Changes to a minibinder against the activation domain of methionine synthase

The target is the activation domain of vitamin B12-dependent methionine synthase, from Eubacteriales.

Target sequence: MYIENNDILTFLGYKNQKLDDSILNMINSCKEEAINLINERFIYGVYDIEEDKDIRLLNTNIVLSGESITRHLKDCNKVILFACTLGIDIERKIKLYEKIDLTKSIILDACASILVESLCDDIEKIIKKGLNKEYRYTLRFSPGYGDLDISSQKKVIGLLDANRKIGLTCSSNFILMPRKSVTAIIGISNNDIKSEYDICDSCHARENCMYRNNNNKCANYNK

Starting binder, 65 residues: MKKLTAEERRRLRTLRKELRQELRELWRQWKKMMHKPDTPEFDKVQEQMFNTLQELFKVEEALSQ

In silico complex, binder last:
């Protein structure tokens, strides 16, 4: 996993203002605290899909509906579903700091957001290393992005047995519990993936993406 | 190292309270806006949040001495 000061600064709204050592010192302290608080867990499965009007995961009761996910999985014959979490301890500390030290709460929250994305990158590498080298992959896509109904969140958690296996569930409003967690869908194809659509519209990191204004750094944009 | 007078310390505590209130509101707005990160409104909130954070750290450091 990775966590760089520039990633945290960008998340917090750094726009090339003059930096003070005090904020850098707190960022370094919160990075260390975040690393000590996380308890990374993940689970995944690989499923064959059938494309029709909707995307059906074979040998499951899951159907993914929507134009965004259908376009995202075009030319794919399989999907990876995965779920991961940083665990509850960091979330509890963030909430404690909201009451007693808001600046620490915000910076620790930023650290956690960067760490969960870094964890997802590491998980993708682990999964892909265990699969056919000829496979090609889409970006991560999560329930609730584009027109994919957020209710799919519960279906993914249920299929993976994520609550029992990694302590990850969601509320009646489909908010992940713990909050510093991800559910993701990745398409698999035997052929090169061709797309004319805006990759950023379907990207799982759209809401927290630190690369949207710097396309040269996003690995998927430069492919 | 400069020592704070009682009046300077009192002013800094007042400023700290004001910055914390502002930061709390900016953070609330940030969380509501994060699904639309390319809007001018969100850019303004982010910049204001970063500036308020940094000012608050300066005030906190001064009060800890």
């Amino acid at each position: 996993m990775y966590i760089e000061n520039n990633d945290i600064l960008t998340f917090l709204g750094y726009k090339n203002q003059k930096l003070d050592d005090s904020i850098l010192n707190m960022i370094n302290s919160c990075k260390e605290e975040a690393i000590n608080l996380i308890n990374e867990r993940f689970i995944y499965g690989v499923y064959d899909i059938e494309e029709d009007k909707d995307i059906r995961l074979l040998n499951t009761n899951i159907v993914l509906s929507g134009e965004s996910i259908t376009r995202h999985l075009k030319d794919c014959n399989k999907v990876i579903l995965f779920a991961c979490t940083l665990g509850i301890d960091i979330e509890r500390k963030i909430k404690l700091y909201e009451k007693i030290d808001l600046t620490k709460s915000i910076i620790l929250d930023a650290c956690a957001s960067i760490l969960v994305e870094s964890l997802c990158d590491d998980i993708e590498k682990i999964i892909k290393k265990g699969l056919n080298k000829e496979y090609r992959y889409t970006l991560r896509f999560s329930p609730g992005y584009g027109d994919l109904d957020i209710s799919s969140q519960k279906k993914v958690i249920g299929l993976l047995d994520a609550n029992r296996k990694i302590g990850l569930t969601c509320s009646s409003n489909f908010i992940l519990m713990p909050r510093k967690s991800v559910t993701a869908i990745i398409g698999i194809s035997n052929n090169d993936i061709k797309s004319e659509y805006d990759i950023c519209d379907s990207c799982h990191a759209r809401e927290n993406c630190m690369y949207r204004n710097n396309n040269n750094k996003c690995a998927n944009y430069n492919k | 190292m400069k020592k704070l007078t009682a009046e300077e310390r009192r002013r800094l505590r007042t400023l700290r309270k004001e910055l914390r209130q502002e930061l709390r509101e900016l953070w609330r707005q940030w969380k509501k806006m994060m699904h639309k990160p390319d809007t001018p409104e969100f850019d303004k909130v982010q910049e204001q949040m970063f500036n308020t954070l940094q000012e608050l750290f300066k005030v906190e450091e001064a009060l800890s001495q």

Nothing here was tested in the laboratory: the structures, and every effect on binding, are a model's predictions.

1. What consequence does Met34Leu, near the end of the binder's first helix, have for its binding to the target? Binding is predicted to become stronger, so Leu34 is carried forward. Met34 only grazes the target's Glu207 and Asn208, and Leu34 makes no lasting contact at all. Elsewhere, the binder's Lys31 loses its salt bridge with the target's Glu98, and Phe50 no longer reaches Ile23. The contacts therefore don't explain the gain.

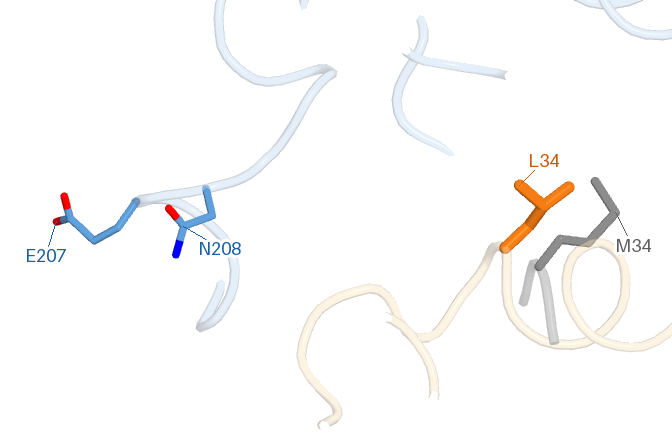
Met34Leu near the target's Glu207 and Asn208, with the old side chain in gray, the new one in orange and the target's residues in blue. Only one of the repeated predictions is pictured each time, with dashes for its possible hydrogen bonds; a bond that most other predictions lack is treated as absent in the text.

2. How does Asn51Gln + Leu56Ile, two changes on the binder's second helix, alter affinity for the target? It probably lowers it, so the best design so far stays as it was. Asn51 hydrogen-bonds to the target's Gln17, and the longer Gln51 has no lasting partner. Ile56 does rest against Thr103, which Leu56 only brushes. The binder also shifts, and its Asp43 gives up a salt bridge with the target's Lys15. These lost polar contacts may outweigh the gain at Thr103, but the variant can't say which change matters more.

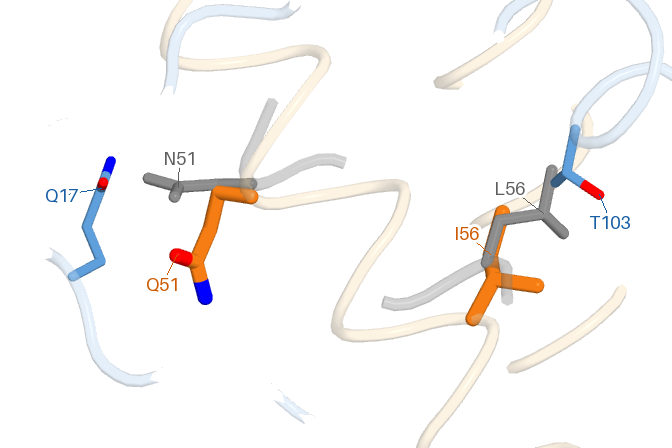
Asn51Gln and Leu56Ile, with the target's Gln17 and Thr103.

3. Up, down or flat: how does the Asn51Leu + Leu53Val variant, again on the second helix, affect binding? Down, and by a lot, in the model's prediction; the variant is set aside. In the best design so far, Asn51 hydrogen-bonds to the target's Gln17, while Leu53 sits among Leu12, Ile23, Thr103 and Ile106. The model can't place the variant reliably, so its new contacts can't be read. Leu51 can't make a side-chain hydrogen bond and Val53 is smaller than leucine, so either change could contribute.

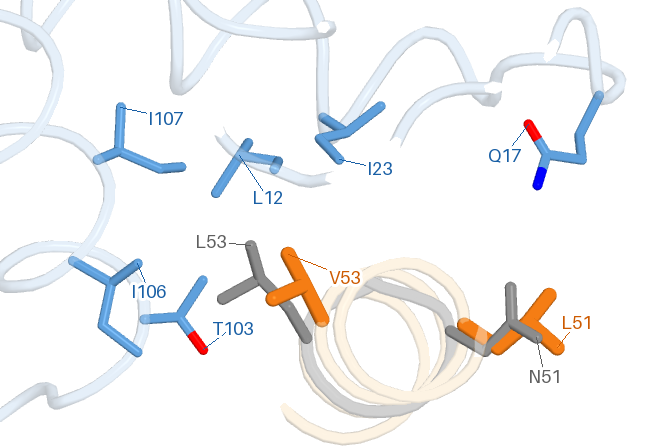
Asn51Leu and Leu53Val, with target residues including Leu12, Gln17, Thr103 and Ile106.

4. What consequence does Trp27His, in the middle of the first helix, have for binding to the target? Binding is predicted to become stronger, and His27 joins the best design so far. Trp27 lies against the target's Ile106 and Asp109; His27 keeps Ile106 but lets go of Asp109. Around it, the binder's Trp30 and Gln46 now reach Leu12, while Leu53 leaves that residue. Perhaps a smaller, more polar ring suits this spot beside an acid, though the exchange of contacts doesn't settle it.

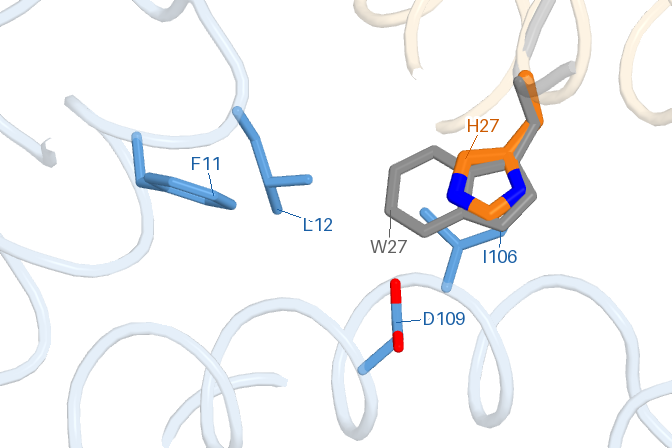
Trp27His, with the target's Phe11, Leu12, Ile106 and Asp109.

5. How does Asp38Ser + Leu53Asn, one change in the loop between the helices and one on the second helix, alter affinity? It probably lowers it greatly, so neither change is kept. Asp38 merely grazes the target's Asn213, whereas Leu53 rests against Thr103 and Ile106. Once more the model finds no dependable placement, and the variant's contacts stay unknown. Putting a polar asparagine where leucine meets Ile106 is a plausible cause, but Asp38Ser was not tried alone.

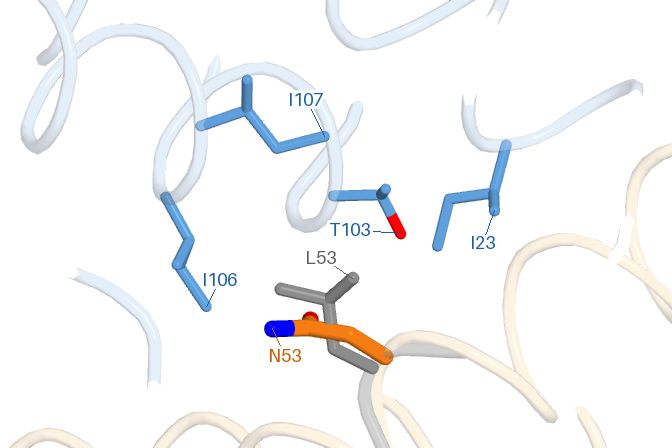
Leu53Asn, with the variant laid onto the earlier design's pose beside the target's Ile23, Thr103, Ile106 and Ile107.

6. Up, down or flat: how does the Leu56Phe + Glu61Met variant, with both changes on the second helix, affect binding? Up, the model predicts, and both changes are carried forward. Phe56 keeps the contact that Leu56 has with the target's Leu102. Glu61 hydrogen-bonds to Ser22 but also sits near Asp20, acid beside acid; Met61 makes no lasting contact. Meanwhile the binder's Glu60 gains a hydrogen bond to Thr103. Relief from the repulsion at Asp20 may help, but the two changes came together and neither can be credited.

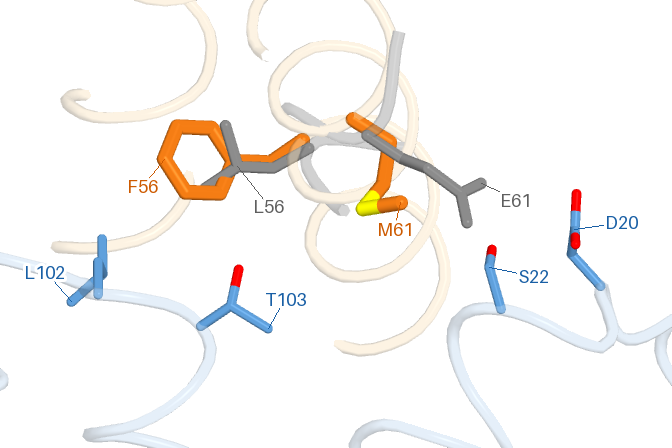
Leu56Phe and Glu61Met, with the target's Asp20, Ser22, Leu102 and Thr103.

7. What consequence does Lys36Ile, in the loop between the helices, have for binding? None to speak of: binding is predicted to stay about the same, and Lys36 remains. Neither the charged lysine nor the greasy isoleucine holds a lasting contact with the target. A position that touches nothing steadily probably has little say in binding, whatever its chemistry.

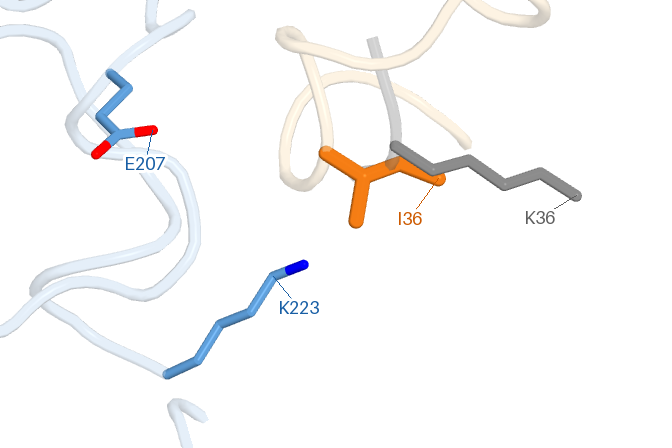
Lys36Ile, with the target's Glu207 and Lys223.

8. How does Gln46Thr, early in the second helix, alter affinity for the target? It probably leaves it about the same, so the best design so far keeps Gln46. That glutamine's side chain hydrogen-bonds to the backbone of the target's Phe11, and it lies against Leu12 and Gly13. The shorter Thr46 loses the hydrogen bond and only skims the other two. The model seems to count this contact as dispensable, at least when nothing else changes.

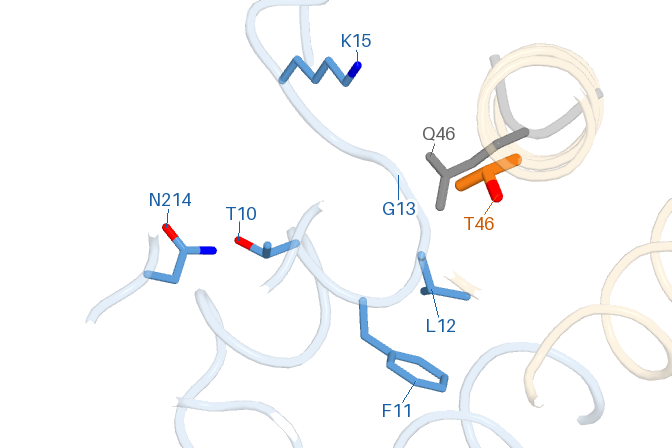
Gln46Thr, with target residues including Phe11, Leu12, Gly13 and Lys15.

9. Up, down or flat: how does the Phe50Ser variant, on the second helix, affect binding? Down, and steeply, by the model's prediction; Phe50 stays. Phe50 touches six target residues: Leu9, Leu12, Gly13, Tyr14, Gln17 and Leu19. Ser50 keeps only Gly13 and Tyr14. The binder shifts, and its Lys31 loses a salt bridge with Asp109. The likeliest reason is that a small polar side chain can't fill the greasy space an aromatic ring occupies.

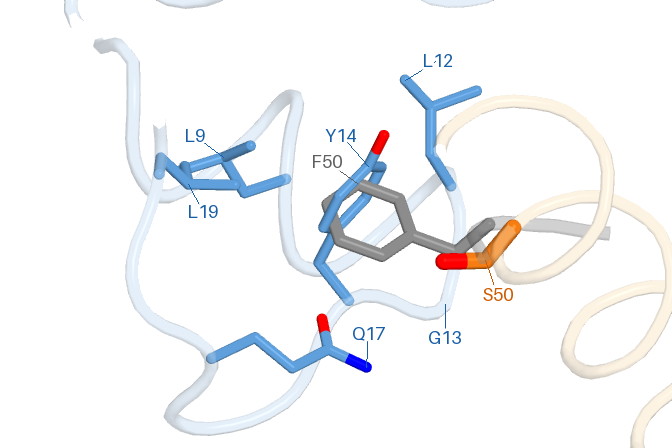
Phe50Ser, with the target's Leu9, Leu12, Gly13, Tyr14, Gln17 and Leu19.

10. What consequence does Lys36Ile + Gln46Thr, the loop and helix changes of trials 7 and 8 combined, have for binding? Binding is predicted to become weaker, and the variant is dropped. Residue 36 still has no lasting contact, and Thr46 again gives up the hydrogen bond to the backbone of the target's Phe11. What differs from either single change is that the binder's Met49 also loses its hold on Leu12. That extra loss of greasy contact may be part of the cost. Two changes that look harmless singly need not be harmless together.

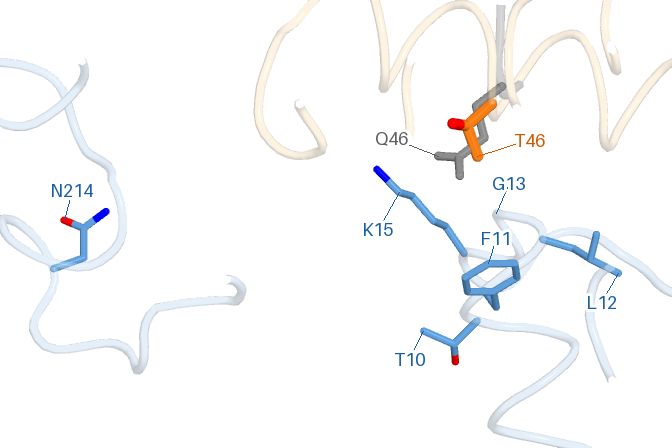
Gln46Thr from the paired variant, with target residues including Phe11, Leu12, Gly13 and Lys15.

11. How does Leu53Lys, on the second helix, alter affinity for the target? It probably lowers it greatly, so Leu53 remains. Leu53 rests against Thr103 and Ile106. Lys53 keeps Ile106 and even forms a salt bridge with Asp109, but the binder now sits differently on the target. A charged side chain is a poor replacement for leucine against a greasy neighbor, and the new salt bridge apparently doesn't repay the cost.

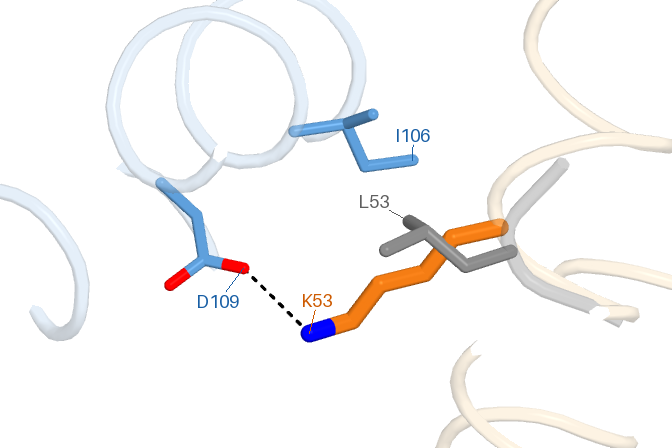
Leu53Lys, with the old binder laid onto the new pose beside the target's Ile106 and Asp109.

12. Up, down or flat: how does the Asp38Pro variant, in the loop, affect binding? Roughly flat, the model predicts, and Asp38 is retained. Asp38 only skims the target's Arg212, while Pro38 lies more firmly against it. Proline does give up a negative charge near a positive one, which may offset the added contact.

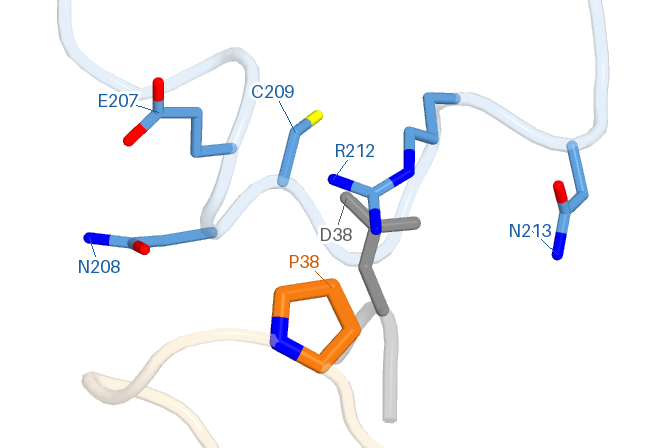
Asp38Pro, with target residues including Glu207, Arg212 and Asn213.

13. What consequence does Trp30Gln, on the first helix, have for binding to the target? Almost none: binding is predicted to be about the same, and the best design so far keeps Trp30. The tryptophan lies against Phe11 and Leu12. Gln30 exchanges that greasy contact for a side-chain hydrogen bond to the backbone of Phe11. The binder's Leu53 also turns from Ile106 toward Leu12. One kind of contact may simply be paying for the other.

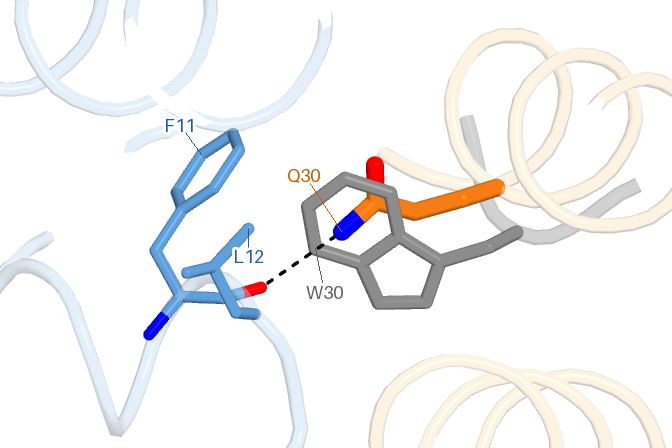
Trp30Gln, with the target's Phe11 and Leu12.

14. How does Phe56Tyr, on the second helix, alter affinity for the target? It probably leaves it about the same, so Phe56 stays. Both rings rest against Leu102, and tyrosine merely adds a hydroxyl group. Nearby, the binder's Glu60 loses its hydrogen bond to Thr103, but also its uneasy closeness to the acidic Asp101. Those two effects could cancel.

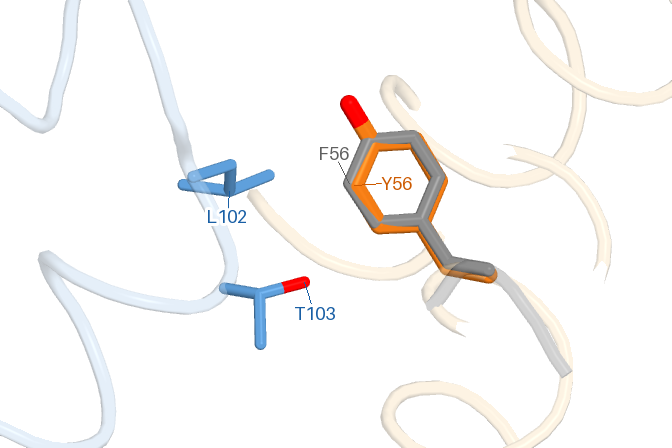
Phe56Tyr, with the target's Leu102 and Thr103.

15. Up, down or flat: how does the Asp38Gly + Gln46Pro variant, changed in the loop and early in the second helix, affect binding? Down, and by a wide margin, in the model's prediction; neither change is adopted. Gly38 loses the slight touch on Arg212. Pro46 gives up the hydrogen bond to the backbone of Phe11 and only grazes Leu12 and Gly13, much as Thr46 does. Since Thr46 alone costs little, the lost contacts are a weak explanation. Proline tends to disrupt helices, which may matter more, but Asp38Gly has no trial of its own.

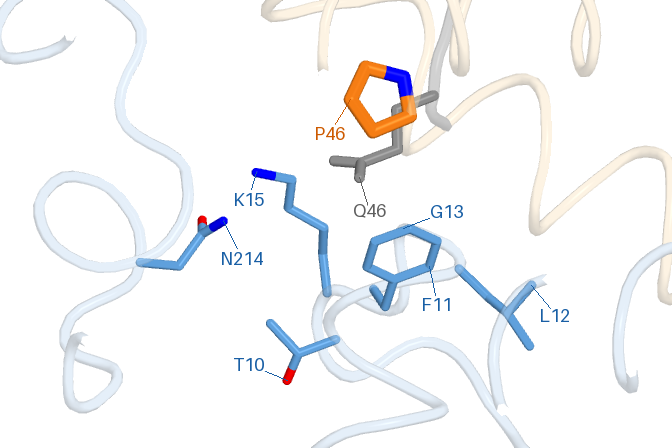
Gln46Pro, with target residues including Phe11, Leu12, Gly13 and Lys15.

16. What consequence does Lys36Arg, in the loop, have for binding? Hardly any: binding is predicted to be about the same, and Lys36 stays in place. Arginine keeps the positive charge and, like lysine, finds no lasting contact with the target. That fits a position facing little that it can use.

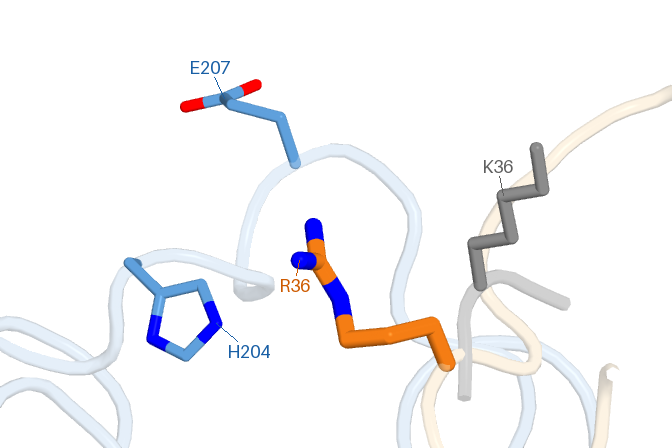
Lys36Arg, with the target's His204 and Glu207.

The overall best is the variant from trial 6, which carries Trp27His, Met34Leu, Leu56Phe and Glu61Met. It is predicted to bind far better than the starting design.

Final binder: MKKLTAEERRRLRTLRKELRQELRELHRQWKKMLHKPDTPEFDKVQEQMFNTLQEFFKVEMALSQ

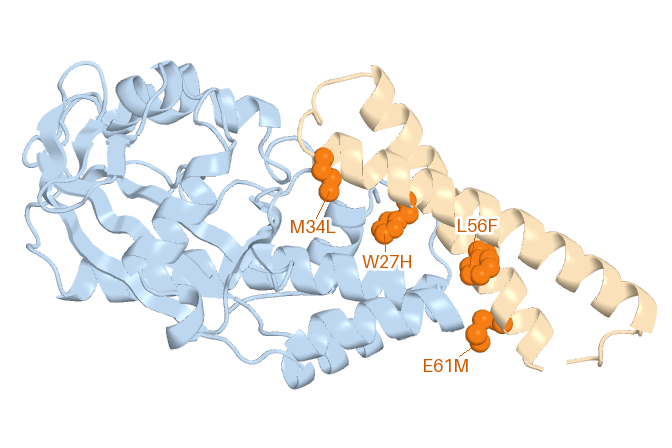
The whole final complex, with the target in pale blue, the binder in pale orange and the side chains that differ from the start as orange spheres.

What does this target want from a binder? Above all, the predictions favor greasy side chains on the second helix. Phe50 should stay large and aromatic, since serine there is predicted to be very costly. Leu53 should stay leucine beside Thr103 and Ile106: lysine alone does great harm, and valine and asparagine fare as badly, though each came with another change. At position 56, phenylalanine and tyrosine serve about equally against Leu102; the step from leucine to phenylalanine came with Glu61Met, so its own worth is unknown. Leu23, Met49 and Phe57 also make greasy contacts, but none was changed.

On the first helix, histidine is favored over tryptophan at position 27, and leucine over methionine at 34, while position 30 accepts tryptophan or glutamine. Position 46 accepts glutamine or threonine, but threonine looks risky alongside Ile36, and proline is best avoided, with the doubt that it was tried only with Gly38. Asn51 is best left alone, though both of its replacements came with other changes. Loop positions 36 and 38 tolerate most single changes and offer little to gain. Acids near the target's Asp20 and Asp101 deserve caution, though no trial isolates their effect.